A cysteine on a helix, with isoleucine, glutamine and histidine side chains nearby, is the most distinctive residue of this site on a response regulator from Cyanophyceae. The sequence used may be just one domain of the protein.

Target: MSASPRLQILLIEDNLAEARLLQEILKGSPKENFAFNHVQRLGDALTVLEKGEKFDIILLDLTLPDSQGLNSLPKLQSHPQNLPIIVLTHYQDEELALEAVRQGAQDYLVKRDVSLDILLRSLHYAIQRHCLARELARKIRP

Starting nanobody (VHH): QVQLVESGGGLVQPGRSLRLSCAASGYTFIIIIWAWYRQAPGKQRELVASISVFGNTDYADSVKGRFTISRDNGKNTVYLQMNSLKPEDTAVYYCNVYPSDYWGQGTQVTVSS

This is the structural model for those sequences.
Amino acid sequence: MSASPRLQILLIEDNLAEARLLQEILKGSPKENFAFNHVQRLGDALTVLEKGEKFDIILLDLTLPDSQGLNSLPKLQSHPQNLPIIVLTHYQDEELALEAVRQGAQDYLVKRDVSLDILLRSLHYAIQRHCLARELARKIRP
Amino acid sequence: QVQLVESGGGLVQPGRSLRLSCAASGYTFIIIIWAWYRQAPGKQRELVASISVFGNTDYADSVKGRFTISRDNGKNTVYLQMNSLKPEDTAVYYCNVYPSDYWGQGTQVTVSS
Repeated sequence: MSASPRLQILLIEDNLAEARLLQEILKGSPKENFAFNHVQRLGDALTVLEKGEKFDIILLDLTLPDSQGLNSLPKLQSHPQNLPIIVLTHYQDEELALEAVRQGAQDYLVKRDVSLDILLRSLHYAIQRHCLARELARKIRP
Repeated sequence: QVQLVESGGGLVQPGRSLRLSCAASGYTFIIIIWAWYRQAPGKQRELVASISVFGNTDYADSVKGRFTISRDNGKNTVYLQMNSLKPEDTAVYYCNVYPSDYWGQGTQVTVSS
């Protein structure tokens, strides 16, 4: 039983050490809890979403055993939950990460540079930007 | 300056219902998580229910099936529908926003014959 409200994260990352590090960084938050569902493959992420498990945000490594380049992004974006996505990248892949943002990811983070403050800010702003975009789309609908 | 104002508390008989509201003013961003807490005399404050901006809810075991949290983003307001009230639900109920950690002043709910 949680004493604090939770943000629910779908973490899609095939590197177990990097996934663990992100989870440990977020444990440092003094006031927020985070619930993770960590999967190592795109297919597993899609299965979890299809089962109806609810999330607030996706953290996505573009380098997965079953996905190349940006192929994972449109498959995740098309799910009815319509979740904000932050891309996790290495320094050498920043151009690919920038293209993911052009295609609708809310942000990207270079894994080696992630700190608690950077990650919290990115999570919160990604949710804010995503919600504003959805609100504007509702108001423009005929 | 953010203010949270709870309303809807009162004295009710067991088995009856109340609907609590909490409105935020002075807030320019969408609230990511709304939460309701309660504190009975001599007890620690406990989380009752929470709802994320995407509608993901969580409930304390003691209120599951009886209480429903909801939110209206257009009014910057969260609600707690409390059905089948019991004397054990007697407490001051507080709304709270996460992660910014603003609190309302609380509204008293008393369930008694």

All structures and binding effects described here were computed, and none was measured. Numbering runs sequentially along each chain rather than following an antibody scheme.

That cysteine is Cys131, and the site ran from its helix across the loop holding Asp56 to the target's N-terminal stretch around Pro5. Each round made changes to the template, meaning the best binder so far.

Round 1 was F29G+I33L, both in CDR1. Phe29 had rested on the target's Gln128, and Ile33 on its Pro5 and Leu7. Predicted binding was stronger, and the pair entered the template. Gly29 made no lasting contact and Leu33 kept the old partners, while the binder's Ile30 and Ile32 now packed against Gln128, with Ile32 also reaching Leu7. The loop may have settled closer, but neither change can be credited alone.

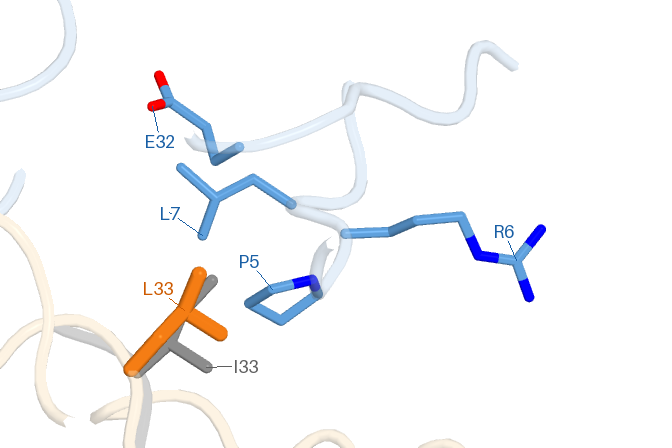
I33L beside the target's Pro5, Arg6, Leu7 and Glu32, with the old side chain gray, the new one orange and target residues blue. Only one of the repeated predictions is pictured each time, with dashes for its possible hydrogen bonds; the text follows the consensus of the predictions, so the two can differ.

Round 2 tried N56K in CDR2. Asn56 had touched the target's Lys54 and hydrogen-bonded to its Asp56 and the backbone of Phe55. The change was predicted to be strongly deleterious. The lysine lay against the target's Gln8 and Lys54 without those hydrogen bonds, and CDR3 lost packing on Lys31 and Glu32. A long, charged chain probably could not stand in for a short, well-placed amide.

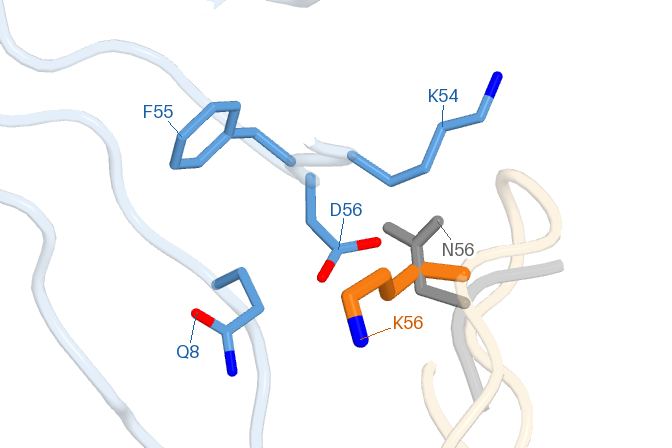
N56K with the target's Gln8, Lys54, Phe55 and Asp56.

Round 3 combined F54Q+N56S in CDR2. Phe54 had covered the target's Asp56, Pro84, Ile127, His130 and Arg134, next to the hydrogen bonds made by the binder's Asn56. This was expected to be a much weaker binder, and no reliable complex emerged. Losing hydrophobic surface, losing the amide, or both could be responsible.

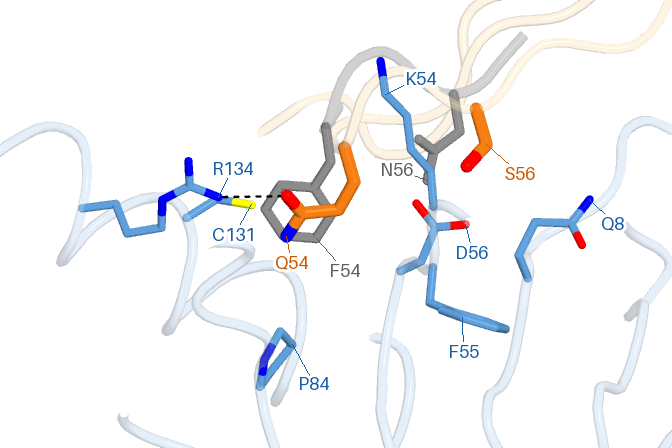
F54Q+N56S among the target's Gln8, Lys54, Phe55, Asp56, Pro84, Cys131 and Arg134.

In round 4, L33N replaced the CDR1 leucine lying on the target's Pro5 and Leu7. Predicted binding was far weaker. Asn33 instead touched the target's Arg6 and hydrogen-bonded to its backbone, and the binder's Ile32 came off Leu7. The new bond apparently did not repay the loss of nonpolar packing.

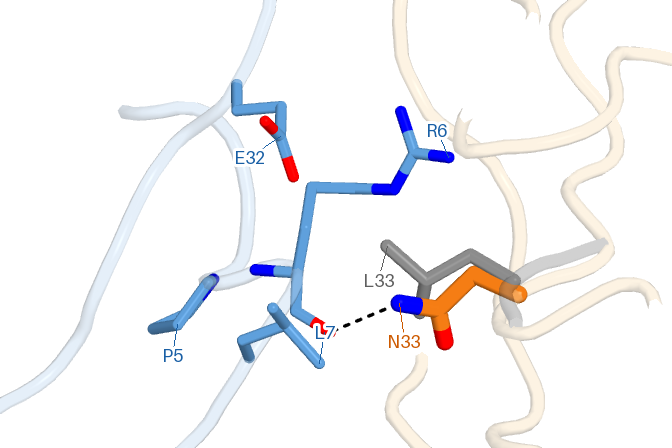
L33N near the target's Pro5, Arg6, Leu7 and Glu32.

Round 5 made V53A, at a CDR2 position that sat against the target's Cys131. The predicted effect was positive, and the change joined the template. Alanine still touched Cys131, and the binder's framework Asn73 gained a hydrogen bond to the target's Glu135. A smaller side chain may have let this face approach the helix more closely.

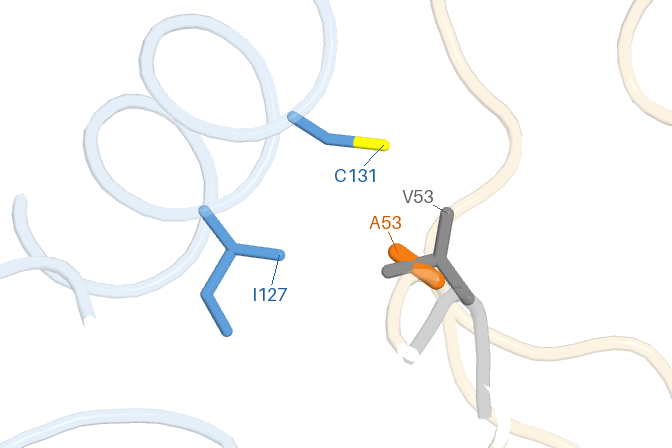
V53A beside the target's Ile127 and Cys131.

Round 6 tested D101E in CDR3, where Asp101 formed a salt bridge with the target's Lys31. It was predicted to be deleterious. Glu101 kept the bridge and added packing on the lysine, so the contacts do not explain the result. The longer, more flexible chain may have cost more to hold in place.

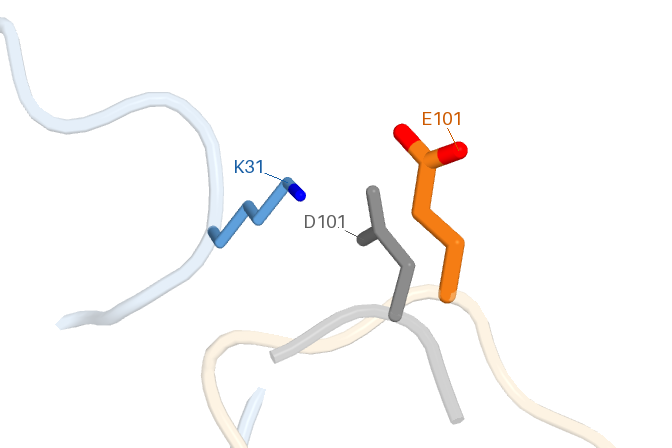
D101E with the target's Lys31.

Round 7 introduced A35L in CDR1, where alanine only grazed the target's Pro5. Predicted binding fell sharply. Leu35 did contact Pro5, but the binder's Leu33 and Tyr98 lost it, with Tyr98 gaining the target's Asn33 and His124 instead. The salt bridge from binder Asp58 to target Arg6 also disappeared. The extra bulk seems to have displaced the proline's other partners.

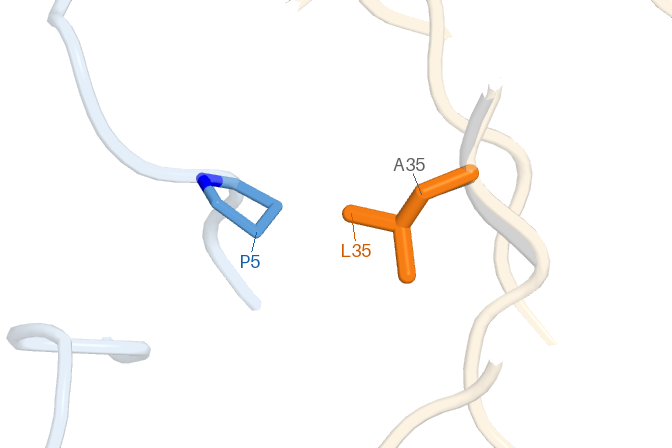
A35L next to the target's Pro5.

Round 8 was F54L, replacing the CDR2 ring that touched the target's Asp56, Pro84, Ile127, His130, Cys131 and Arg134. The change was predicted to be neutral, and the template kept phenylalanine. Leucine retained only Asp56 and Cys131, and the binder's Ile32 lost Ile127. Much of the ring's wider reach was apparently dispensable.

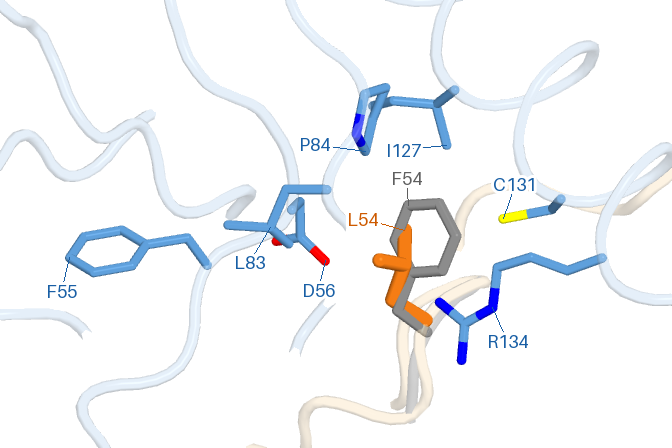
F54L among the target's Phe55, Asp56, Leu83, Pro84, Ile127, Cys131 and Arg134.

Round 9 paired I30Y+N56Q. Ile30 in CDR1 had lain on the target's Cys131 and Leu132, with a backbone hydrogen bond to Gln128, while Asn56 in CDR2 bonded to the target's Phe55 backbone and Asp56. The predicted effect was strongly negative, with no dependable binding pose. The ring may have crowded the helix, or the longer amide overshot its partners; the two cannot be separated.

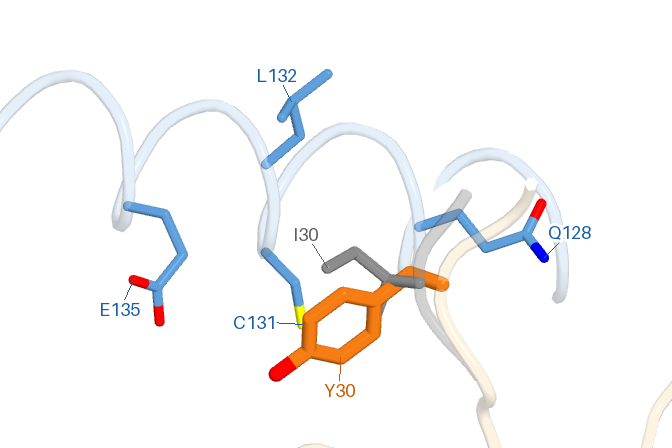
I30Y with the target's Gln128, Cys131, Leu132 and Glu135.

Round 10 tried F54Y, adding a hydroxyl to the CDR2 ring nestled between the target's Asp56, Pro84 and helix. Predicted binding was essentially unchanged, so the template stood. Tyr54 kept most of the packing, though not with Ile127, and hydrogen-bonded to the target's His130 and Cys131 backbone. Those bonds may merely have offset the cost of taking a hydroxyl out of water.

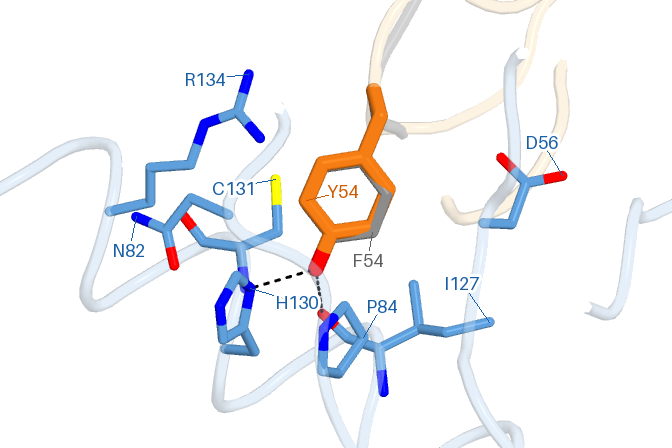
F54Y among the target's Asp56, Asn82, Pro84, Ile127, His130, Cys131 and Arg134.

Round 11 made D101N, removing the CDR3 charge paired with the target's Lys31. This too was predicted to be neutral and was not carried forward. Asn101 hardly touched the lysine, but the binder's Pro99 gained a backbone hydrogen bond to it. Taken with the glutamate result, this suggests that length mattered more than charge here.

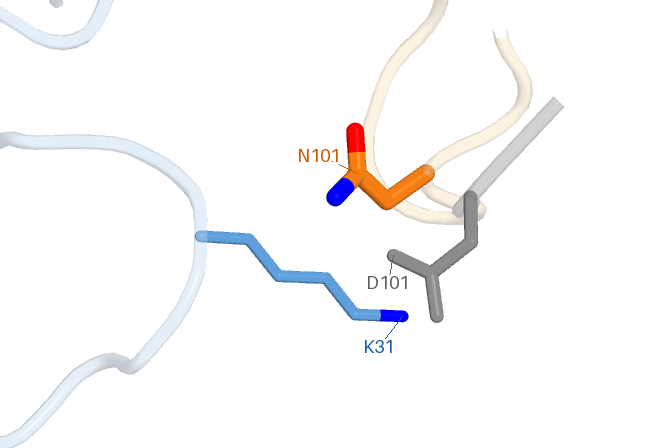
D101N beside the target's Lys31.

Round 12 combined I32Q+S50F. Ile32 in CDR1 had spanned the target's Leu7, His124, Ile127 and Gln128, and Ser50 in CDR2 had rested on Pro5. The variant was expected to be a far weaker binder and could not be placed with confidence. A polar group in a largely hydrophobic patch and a bulky ring against the proline are both plausible causes.

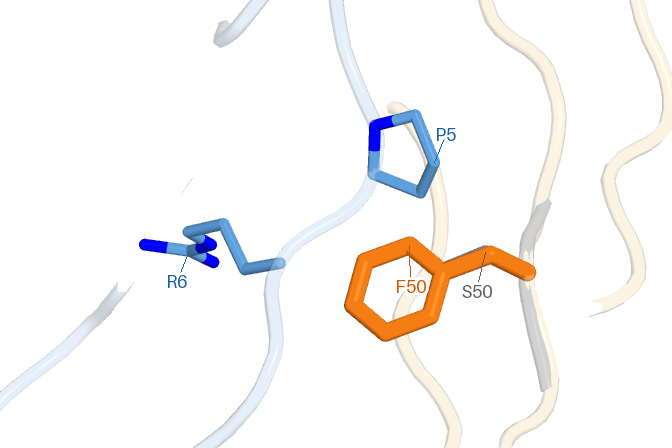
S50F, with the variant superimposed on the earlier design's pose, near the target's Pro5 and Arg6.

In round 13, A53I enlarged the CDR2 residue touching the target's Cys131. Predicted binding was weaker. Ile53 reached Ile127 as well as Cys131, but the binder's Ile32 lost Ile127 and its Asn73 lost the bond to Glu135. Since alanine outperformed both valine and isoleucine, space here was probably tight.

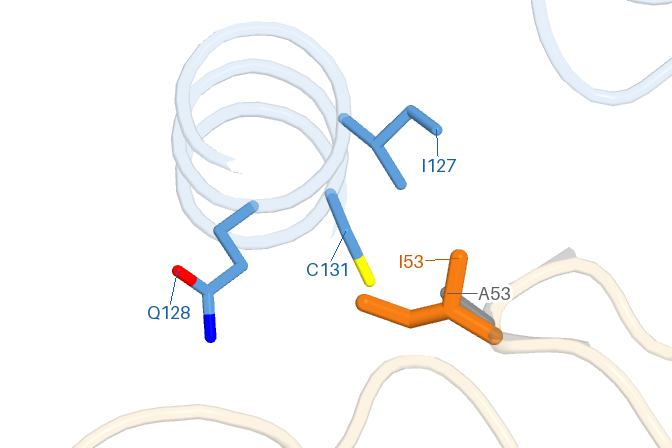
A53I with the target's Ile127, Gln128 and Cys131.

Round 14 tested I30H, at the CDR1 position that touched the target's Cys131 and Leu132 and bonded through its backbone to Gln128. It was predicted to be strongly deleterious. Histidine kept all those contacts, while the binder's Pro99 lost His124 and its Asn73 gained packing on Glu135. That hardly explains so large a drop, though a polar ring may suit this nonpolar spot poorly.

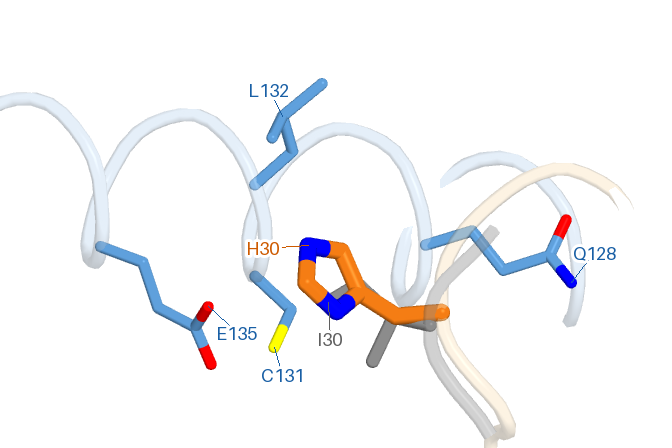
I30H beside the target's Gln128, Cys131, Leu132 and Glu135.

Round 15 was D58A, at the CDR2 aspartate salt-bridged to the target's Arg6. The change was predicted to be beneficial and became part of the template. Ala58 had no persistent contact, but the binder's Leu33 gained Arg6 and its Ala35 settled on Pro5. Tyr98 traded the target's Pro5 and Lys31 for Asn33, and Ile30 let go of Leu132. The bridge may have been worth less than the repacking its removal allowed.

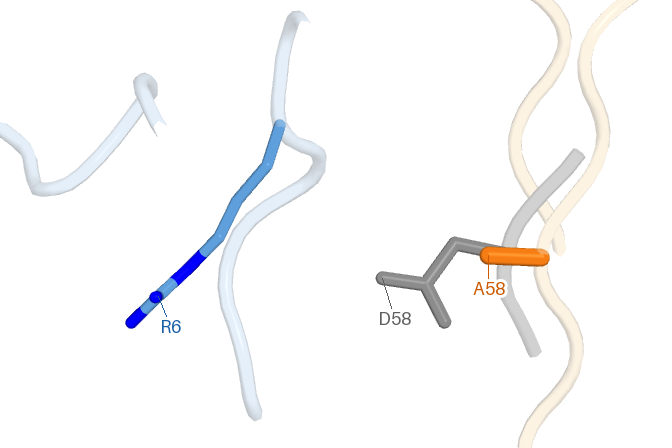
D58A near the target's Arg6.

Round 16 joined I32F+P99M. Ile32 in CDR1 had contacted the target's Leu7, His124, Ile127 and Gln128, and Pro99 in CDR3 had leaned on His124. Predicted binding was much weaker, and no trustworthy pose was found. The phenyl ring may have been too large, or CDR3 may have needed proline's rigidity; neither was tested alone.

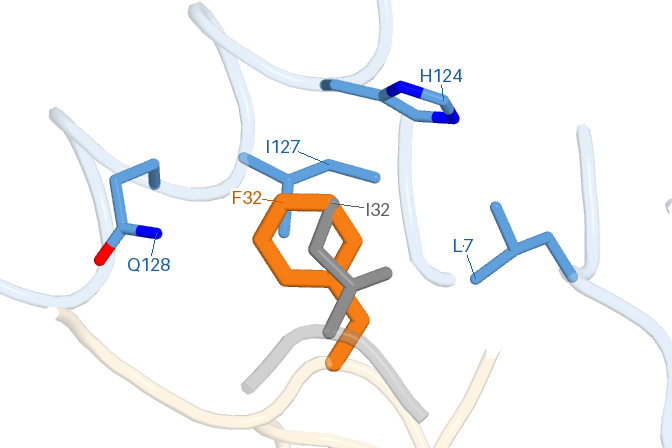
I32F among the target's Leu7, His124, Ile127 and Gln128.

The best design overall carried F29G+I33L+V53A+D58A. It was expected to be a much stronger binder than the start, and its interface was modelled with confidence.

Final nanobody: QVQLVESGGGLVQPGRSLRLSCAASGYTGIIILWAWYRQAPGKQRELVASISAFGNTAYADSVKGRFTISRDNGKNTVYLQMNSLKPEDTAVYYCNVYPSDYWGQGTQVTVSS

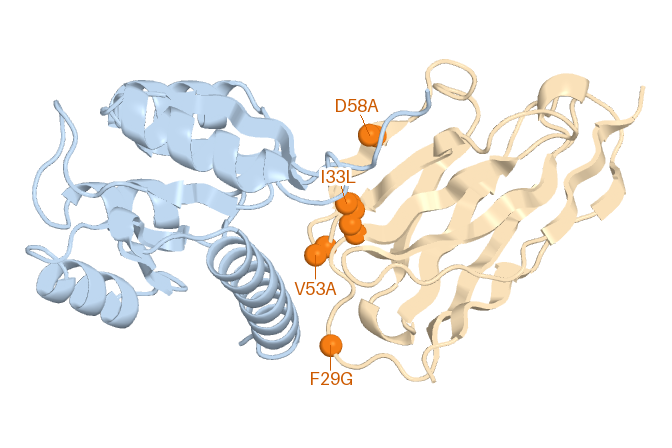
The whole final complex, with the target pale blue, the binder pale orange and side chains that differ from the start as orange spheres.

For this target, the predictions favored compact aliphatic side chains in CDR1: isoleucine at binder position 30 against Cys131, isoleucine at 32 between Leu7 and the helix, and leucine at 33 over Pro5 and Leu7. Polar replacements at 30 and 33 fared badly, while the evidence at 32 came only from paired changes. Alanine was preferred at 35 beside Pro5, at 53 beside Cys131 and at 58 near Arg6. In CDR2, position 54 accepted phenylalanine, tyrosine or leucine, and every variant that replaced Asn56, the partner of the target's Phe55 and Asp56, was predicted to bind far more weakly. In CDR3, aspartate or asparagine suited position 101 better than glutamate.

The predictions argued against adding bulk near the target's Pro5 or at binder position 53, and against trading nonpolar packing for polar contacts. Extra hydrogen bonds and salt bridges were no guarantee of stronger predicted binding, and a close, uncrowded fit appeared to matter more.